Scientist: The target is a CopG-like ribbon-helix-helix domain-containing protein from Cyanobacteriota, possibly just one domain of it.

Its sequence is: MEINATSCNSPVARPRVTVYFSEEIYRYLVERADRELRTVANLVEYLVVQSVQQQQSEQQKPQQKPQE

The starting antibody Fv is: VH: QVQLVQSGGGLVQPGGSLRVSCAASGFTLSDYTMDWVRQAPGKGFEWVGRSDRKKYKFTTEYAASVRGRFTISRHTSEDLLYLELNTVKTEDTAVYFCARLVKLISPDGRSSMALDIWGQGTMVTVSS VL: DIQMTQSPSSVSASVGDRVIITCRASQGIIRDLAWYQQKPGRAPRLLIYDASALYSGVPSRFSGRGSGTEFTLTINSLQPEDFATYYCQQVFPLPSTFGGGTKVEIK

Modelled complex:
Amino acid sequence: MEINATSCNSPVARPRVTVYFSEEIYRYLVERADRELRTVANLVEYLVVQSVQQQQSEQQKPQQKPQE
Amino acid sequence: QVQLVQSGGGLVQPGGSLRVSCAASGFTLSDYTMDWVRQAPGKGFEWVGRSDRKKYKFTTEYAASVRGRFTISRHTSEDLLYLELNTVKTEDTAVYFCARLVKLISPDGRSSMALDIWGQGTMVTVSS
Amino acid sequence: DIQMTQSPSSVSASVGDRVIITCRASQGIIRDLAWYQQKPGRAPRLLIYDASALYSGVPSRFSGRGSGTEFTLTINSLQPEDFATYYCQQVFPLPSTFGGGTKVEIK
Repeated sequence: MEINATSCNSPVARPRVTVYFSEEIYRYLVERADRELRTVANLVEYLVVQSVQQQQSEQQKPQQKPQE
Repeated sequence: QVQLVQSGGGLVQPGGSLRVSCAASGFTLSDYTMDWVRQAPGKGFEWVGRSDRKKYKFTTEYAASVRGRFTISRHTSEDLLYLELNTVKTEDTAVYFCARLVKLISPDGRSSMALDIWGQGTMVTVSS
Repeated sequence: DIQMTQSPSSVSASVGDRVIITCRASQGIIRDLAWYQQKPGRAPRLLIYDASALYSGVPSRFSGRGSGTEFTLTINSLQPEDFATYYCQQVFPLPSTFGGGTKVEIK
């Protein structure tokens, strides 16, 4: 099944990807987004950005793994 | 056409208490998440706390500087928002604003939130 | 907690000038930044949300840019009614935090 690639095509110079979630995770995202006054897409962006920033902060401490 | 109208405030001694009130004109206050924000004389703003909307049972969050001393509440039948200041300190001296938090959609489809309507402000002076 | 550092603290400008105000976040906030205008003795007025989106009724001479940690508010052709203090706000996550303000003086 050849599907949407994880490409950086954006209508306003912003890269995007398509991802799929389990029904359980999607229901969590929908409820949280509504409570926080945001769209589901906006919440996913926040969670991913937070994860990346946390990992970058940890790399300023004793290193465990290189990147390729 | 839509506005927030505040009342209460005034002079209070350190350790005392007082209440500031906020009412909506032109919309139903209980349908909206509401923030309290304060501005000390000649200074910038500090977020004080948030009351979620009726859908989420008006649950509250507070800034660390006021947690345990201030209480945000809603009047069920009159559709009012309160900020109760207890055990006040001189550093609590400020103009207190209620403000409406809304979700706004950008032209590119992203969402964010902002305070779109502010009350006129209520001065609270804590002086020994 | 996320600290917002705003510069300059004041600016003196003539009608017709371009004024640029900068706000820096201590951590990345994506585009969760709003700009407000406050005139003396008044409540703030929302100008910009989502870092760059113009709020309804705000003149198009106001524009916002930025993402992550660096943001700017630009006034393109300063008008007499633009004499005010301008504040940025990090709107998510809690606690929400504000910049220290920039006073724009017409001269």

Where does it sit?

Colleague: On helical residues including D34, R35, E45, Y46 and V49, and on the loop from L37 to T39. Target residues have no prefix, while H: and L: mark the antibody's heavy and light chains, each numbered sequentially. All structures and binding effects here are computed, so they are plausible estimates rather than measurements.

Scientist: The starting design is our incumbent, the best so far. What about H:R53Q + H:R110I? H:R53 in CDR-H2 forms a salt bridge with D34 and hydrogen-bonds to its backbone, while H:R110 in CDR-H3 pairs with E45.

Colleague: This candidate is predicted to bind far worse, and it has no reliable placement on the target. Losing both positive partners for acidic residues is a likely cause, though their shares cannot be separated.

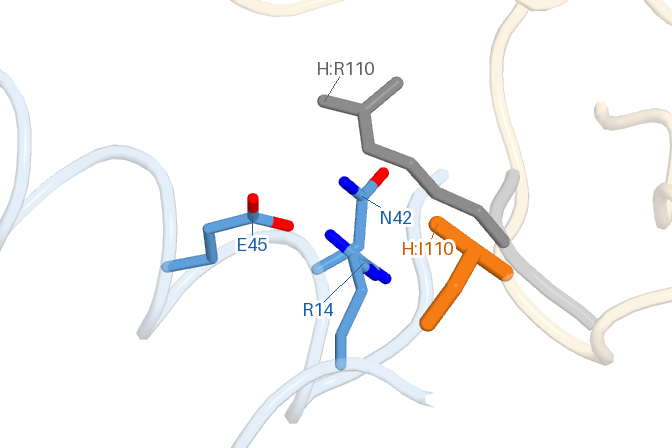
H:R110I near R14, N42 and E45, with the old side chain gray, the new one orange and target residues blue. Each close-up shows one of several predicted models, with close polar atoms joined by dashes; the text counts only contacts that most of the models share.

Scientist: H:M113 in CDR-H3 only grazes E36 and L37. How does H:M113R fare?

Colleague: It is about level by the score. The arginine hydrogen-bonds to the E36 backbone, and H:S111 gains contact with T39. However, the new charge lies near R38, and repulsion may cancel those gains.

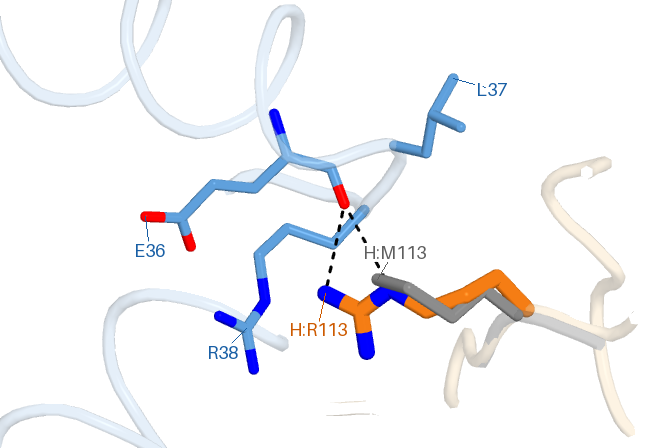
H:M113R with E36, L37 and R38.

Scientist: Consider H:D52F + L:I30Y. H:D52 in CDR-H2 brushes R35, and L:I30 in CDR-L1 rests against E45, Y46 and V49.

Colleague: The pair is computed to be roughly neutral. The phenylalanine lies against R35, and the tyrosine keeps the isoleucine's contacts while hydrogen-bonding to N42 and E45. Other contacts form nearby, but L:F92 loses its packing with R38. Either replacement could be masking the other's effect.

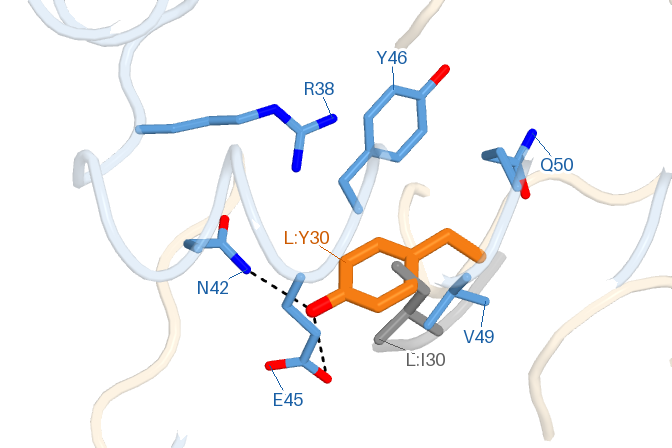
L:I30Y with R38, N42, E45, Y46, V49 and Q50.

Scientist: And H:D52I alone, at that same light contact with R35?

Colleague: That is predicted to stabilize the complex, and it becomes the incumbent. The isoleucine also just brushes R35, so the contacts do not explain the gain. Perhaps a branched, nonpolar residue supports the loop better, or removing an acid helps near D34.

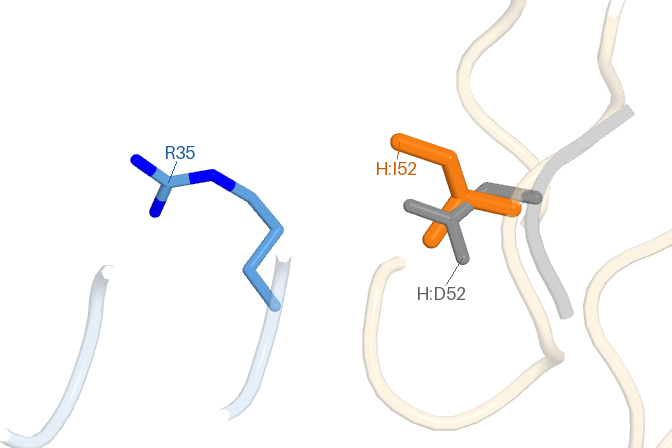
H:D52I beside R35.

Scientist: H:L101 in CDR-H3 leans on L37. What does H:L101F do?

Colleague: Predicted binding hardly changes. The ring also rests on L37, and H:S111 gains contact with T39. Leucine apparently supplies enough nonpolar surface already.

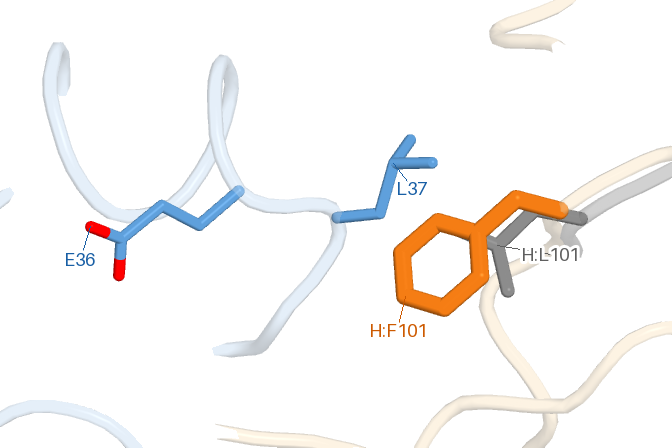
H:L101F with E36 and L37.

Scientist: What about H:I105Q, where the CDR-H3 isoleucine skims T39?

Colleague: The score puts it on a par with the incumbent. The glutamine finds no lasting partner, which suggests the original contact contributes little.

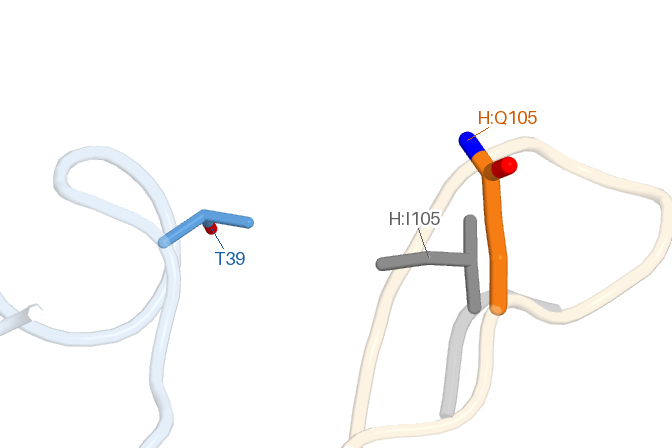
H:I105Q near T39.

Scientist: H:Y56 in CDR-H2 hydrogen-bonds to D34 and lies against both D34 and R35. How about H:Y56R?

Colleague: It is computed to be strongly unfavorable, with no dependable binding arrangement. Arginine could in principle pair with D34, but it gives up the aromatic ring and brings positive charge toward R35. Tyrosine probably suits this mixed surface because it packs and hydrogen-bonds without carrying a charge.

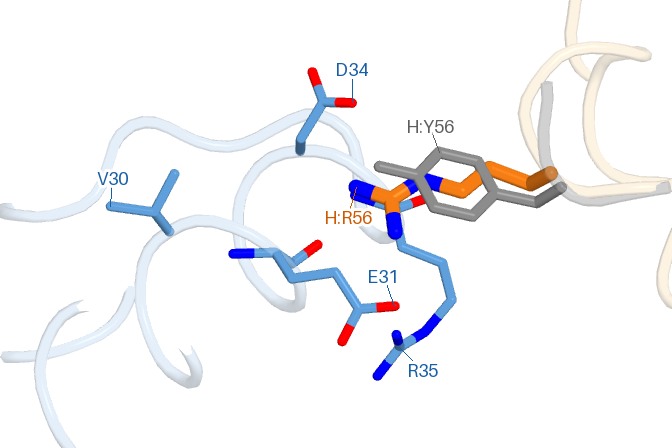
H:Y56R laid onto the earlier design's pose, with V30, E31, D34 and R35.

Scientist: Take L:I30V, where the isoleucine spans E45, Y46 and V49.

Colleague: This candidate is inferior by the score. Valine still meets E45 and V49 but no longer Y46. It is one carbon smaller, and likely covers too little of the helix.

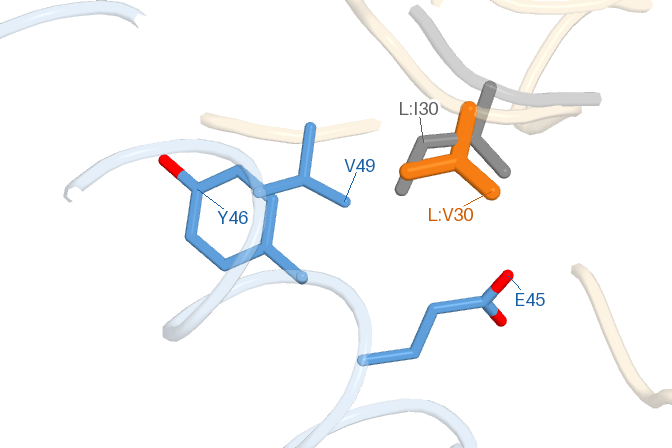
L:I30V with E45, Y46 and V49.

Scientist: What does H:R53H do, given the arginine's salt bridge and backbone hydrogen bond with D34?

Colleague: It is predicted to destabilize the complex. Both interactions disappear, leaving a glancing contact with L37. Histidine is shorter and mostly uncharged, so it presumably lacks the reach and charge that D34 calls for.

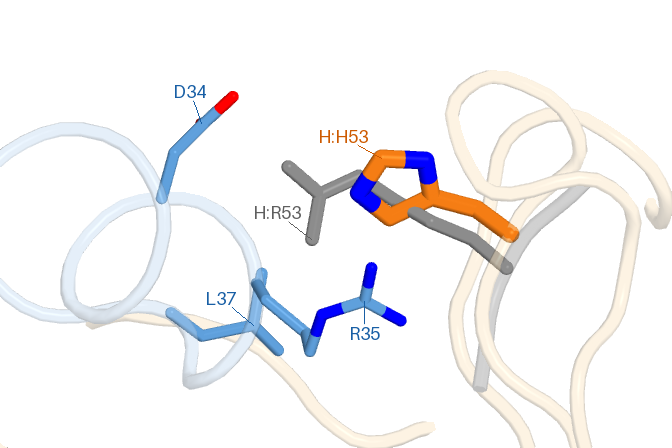
H:R53H with D34, R35 and L37.

Scientist: Back at the leucine resting on L37, how does H:L101Y compare?

Colleague: It comes out about even by the score. Tyrosine keeps the L37 contact, while H:T59 and H:S111 gain hydrogen bonds to R35 and T39, respectively. As with phenylalanine, a ring seems to fit without adding an advantage.

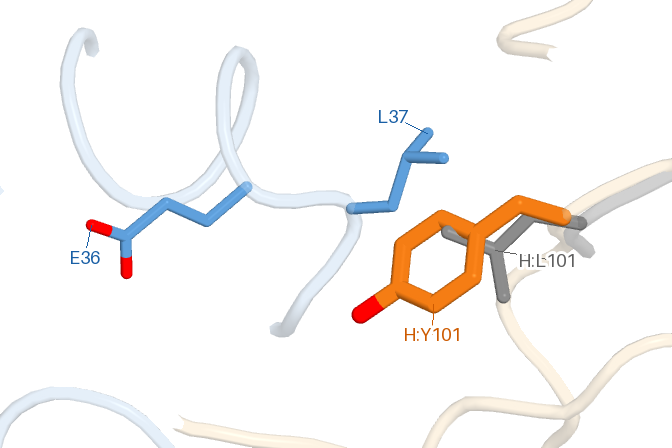
H:L101Y with E36 and L37.

Scientist: H:S111 in CDR-H3 hydrogen-bonds to the T39 backbone and, through its own backbone, to N42. What about H:S111T?

Colleague: It is predicted to bind about as well. Threonine keeps the backbone bond and adds another to N42, but packs against T39 instead of hydrogen-bonding to it. That looks like an even trade between small hydroxyl-bearing residues.

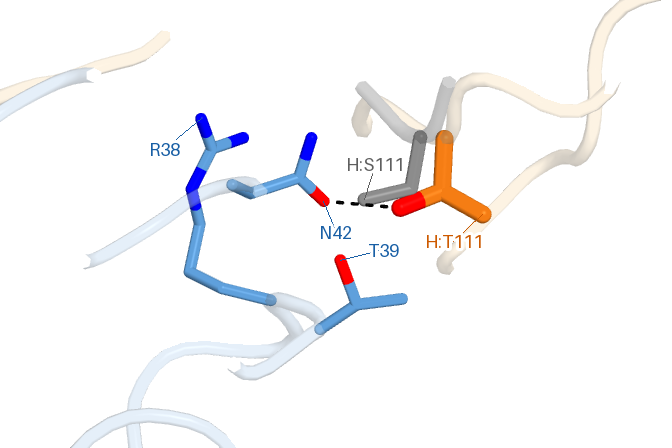
H:S111T with R38, T39 and N42.

Scientist: Consider H:I52F + L:I30T. The heavy-chain isoleucine brushes R35, and the light-chain one covers E45, Y46 and V49.

Colleague: Together they are computed to be unfavorable. Phenylalanine settles against R35, but threonine retains only E45. Losing Y46 and V49 fits the valine result, although giving up H:I52 may also cost something.

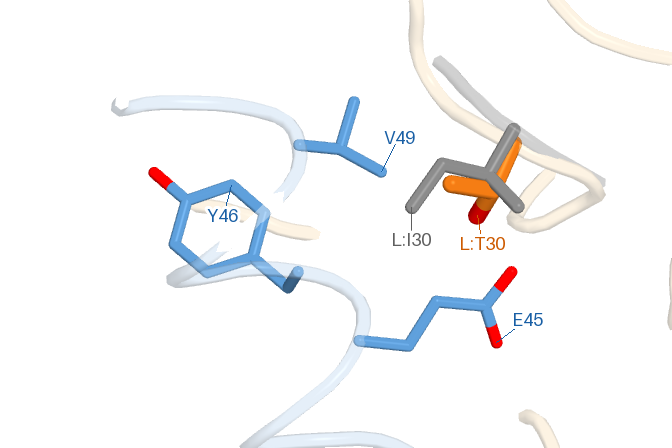
L:I30T with E45, Y46 and V49.

Scientist: And H:Y56K + H:R110G? The tyrosine engages D34 and R35, while the arginine pairs with E45 and sits near the similarly charged R14.

Colleague: The candidate is far inferior by the score, and no trustworthy docking emerges. Lysine, like arginine, swaps the ring for a positive charge, and glycine cannot form a salt bridge. The tyrosine's loss might suffice, so this does not establish how much H:R110 matters.

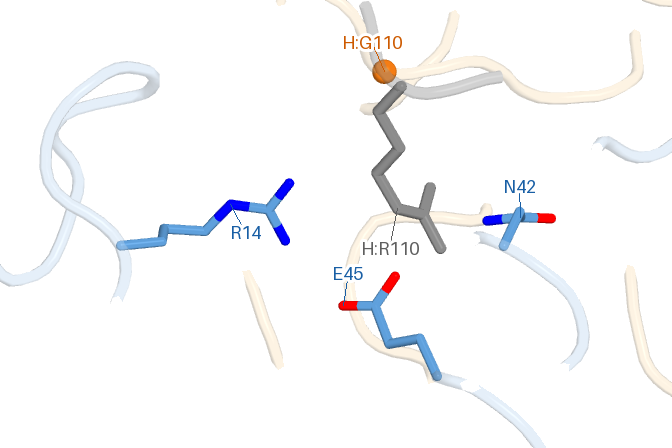
H:R110G laid onto the earlier design's pose, with R14, N42 and E45.

Scientist: H:D108 in CDR-H3 makes faint contact with P11 and R14. What happens with H:D108S?

Colleague: Predicted stability is essentially unchanged. Serine has no persistent target contact, so the aspartate's charge seems dispensable.

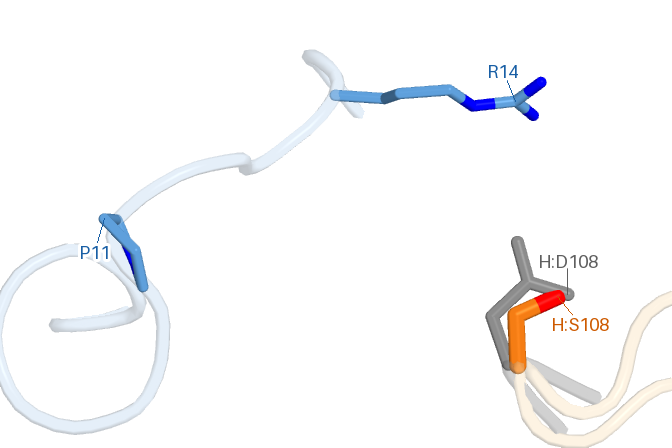
H:D108S with P11 and R14.

Scientist: What about H:D108E + L:P93E? That aspartate grazes P11 and R14, and the proline in CDR-L3 just reaches Y46.

Colleague: The pair is predicted to bind better and becomes the incumbent. L:E93 lies against Y46 and hydrogen-bonds to it, whereas H:E108 only skims C8. The backbones of L:G28 and L:F92 gain hydrogen bonds to Q53 and R38, respectively, and L:F92 now meets V49. L:I30 loses Y46, but H:R110 and L:R31 no longer sit close to R14. Better engagement of the helix and less repulsion are plausible reasons, though neither replacement can take sole credit.

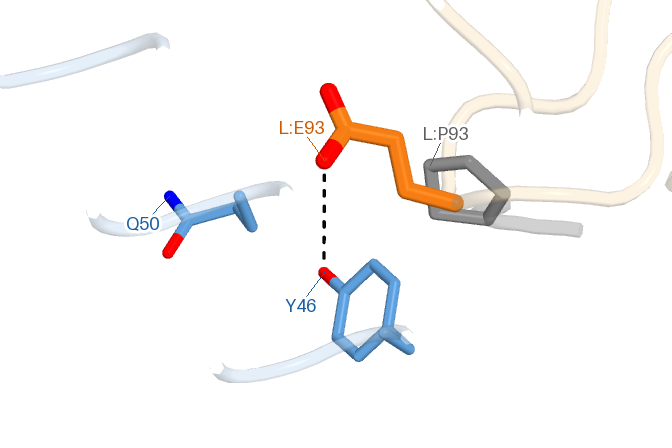
L:P93E with Y46 and Q50.

Scientist: Which design is best overall?

Colleague: The one carrying H:D52I + H:D108E + L:P93E. It is far superior to the start by the score, though confidence in its predicted interface is moderate.

Its sequence is: VH: QVQLVQSGGGLVQPGGSLRVSCAASGFTLSDYTMDWVRQAPGKGFEWVGRSIRKKYKFTTEYAASVRGRFTISRHTSEDLLYLELNTVKTEDTAVYFCARLVKLISPEGRSSMALDIWGQGTMVTVSS VL: DIQMTQSPSSVSASVGDRVIITCRASQGIIRDLAWYQQKPGRAPRLLIYDASALYSGVPSRFSGRGSGTEFTLTINSLQPEDFATYYCQQVFELPSTFGGGTKVEIK

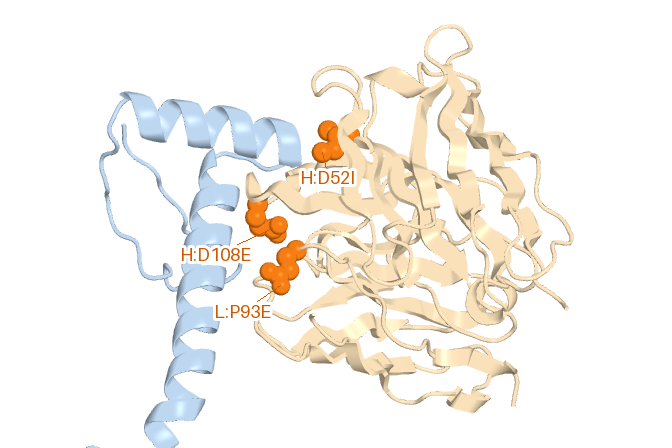
The whole final complex, with the target pale blue, the binder pale orange and side chains that differ from the start as orange spheres.

Scientist: So what does this target want from a binder?

Colleague: Around D34 and R35, the predictions favor a long positive side chain at H:R53, an uncharged ring with a hydroxyl at H:Y56, and isoleucine over aspartate at H:52. H:K55 and H:R110 supply further salt bridges to D34 and E45, though neither is tested alone. L37 accepts leucine or an aromatic residue at H:101, with H:K103 lying across L37 and R38. Serine or threonine at H:111 serves N42.

Along E45, Y46 and V49, they favor the bulk of L:I30, with L:F92 packing alongside. Glutamate at L:93 suits Y46, at least in combination with H:D108E. They argue against shrinking L:I30, putting a positive charge in place of H:Y56, or giving up the hold of H:R53 on D34.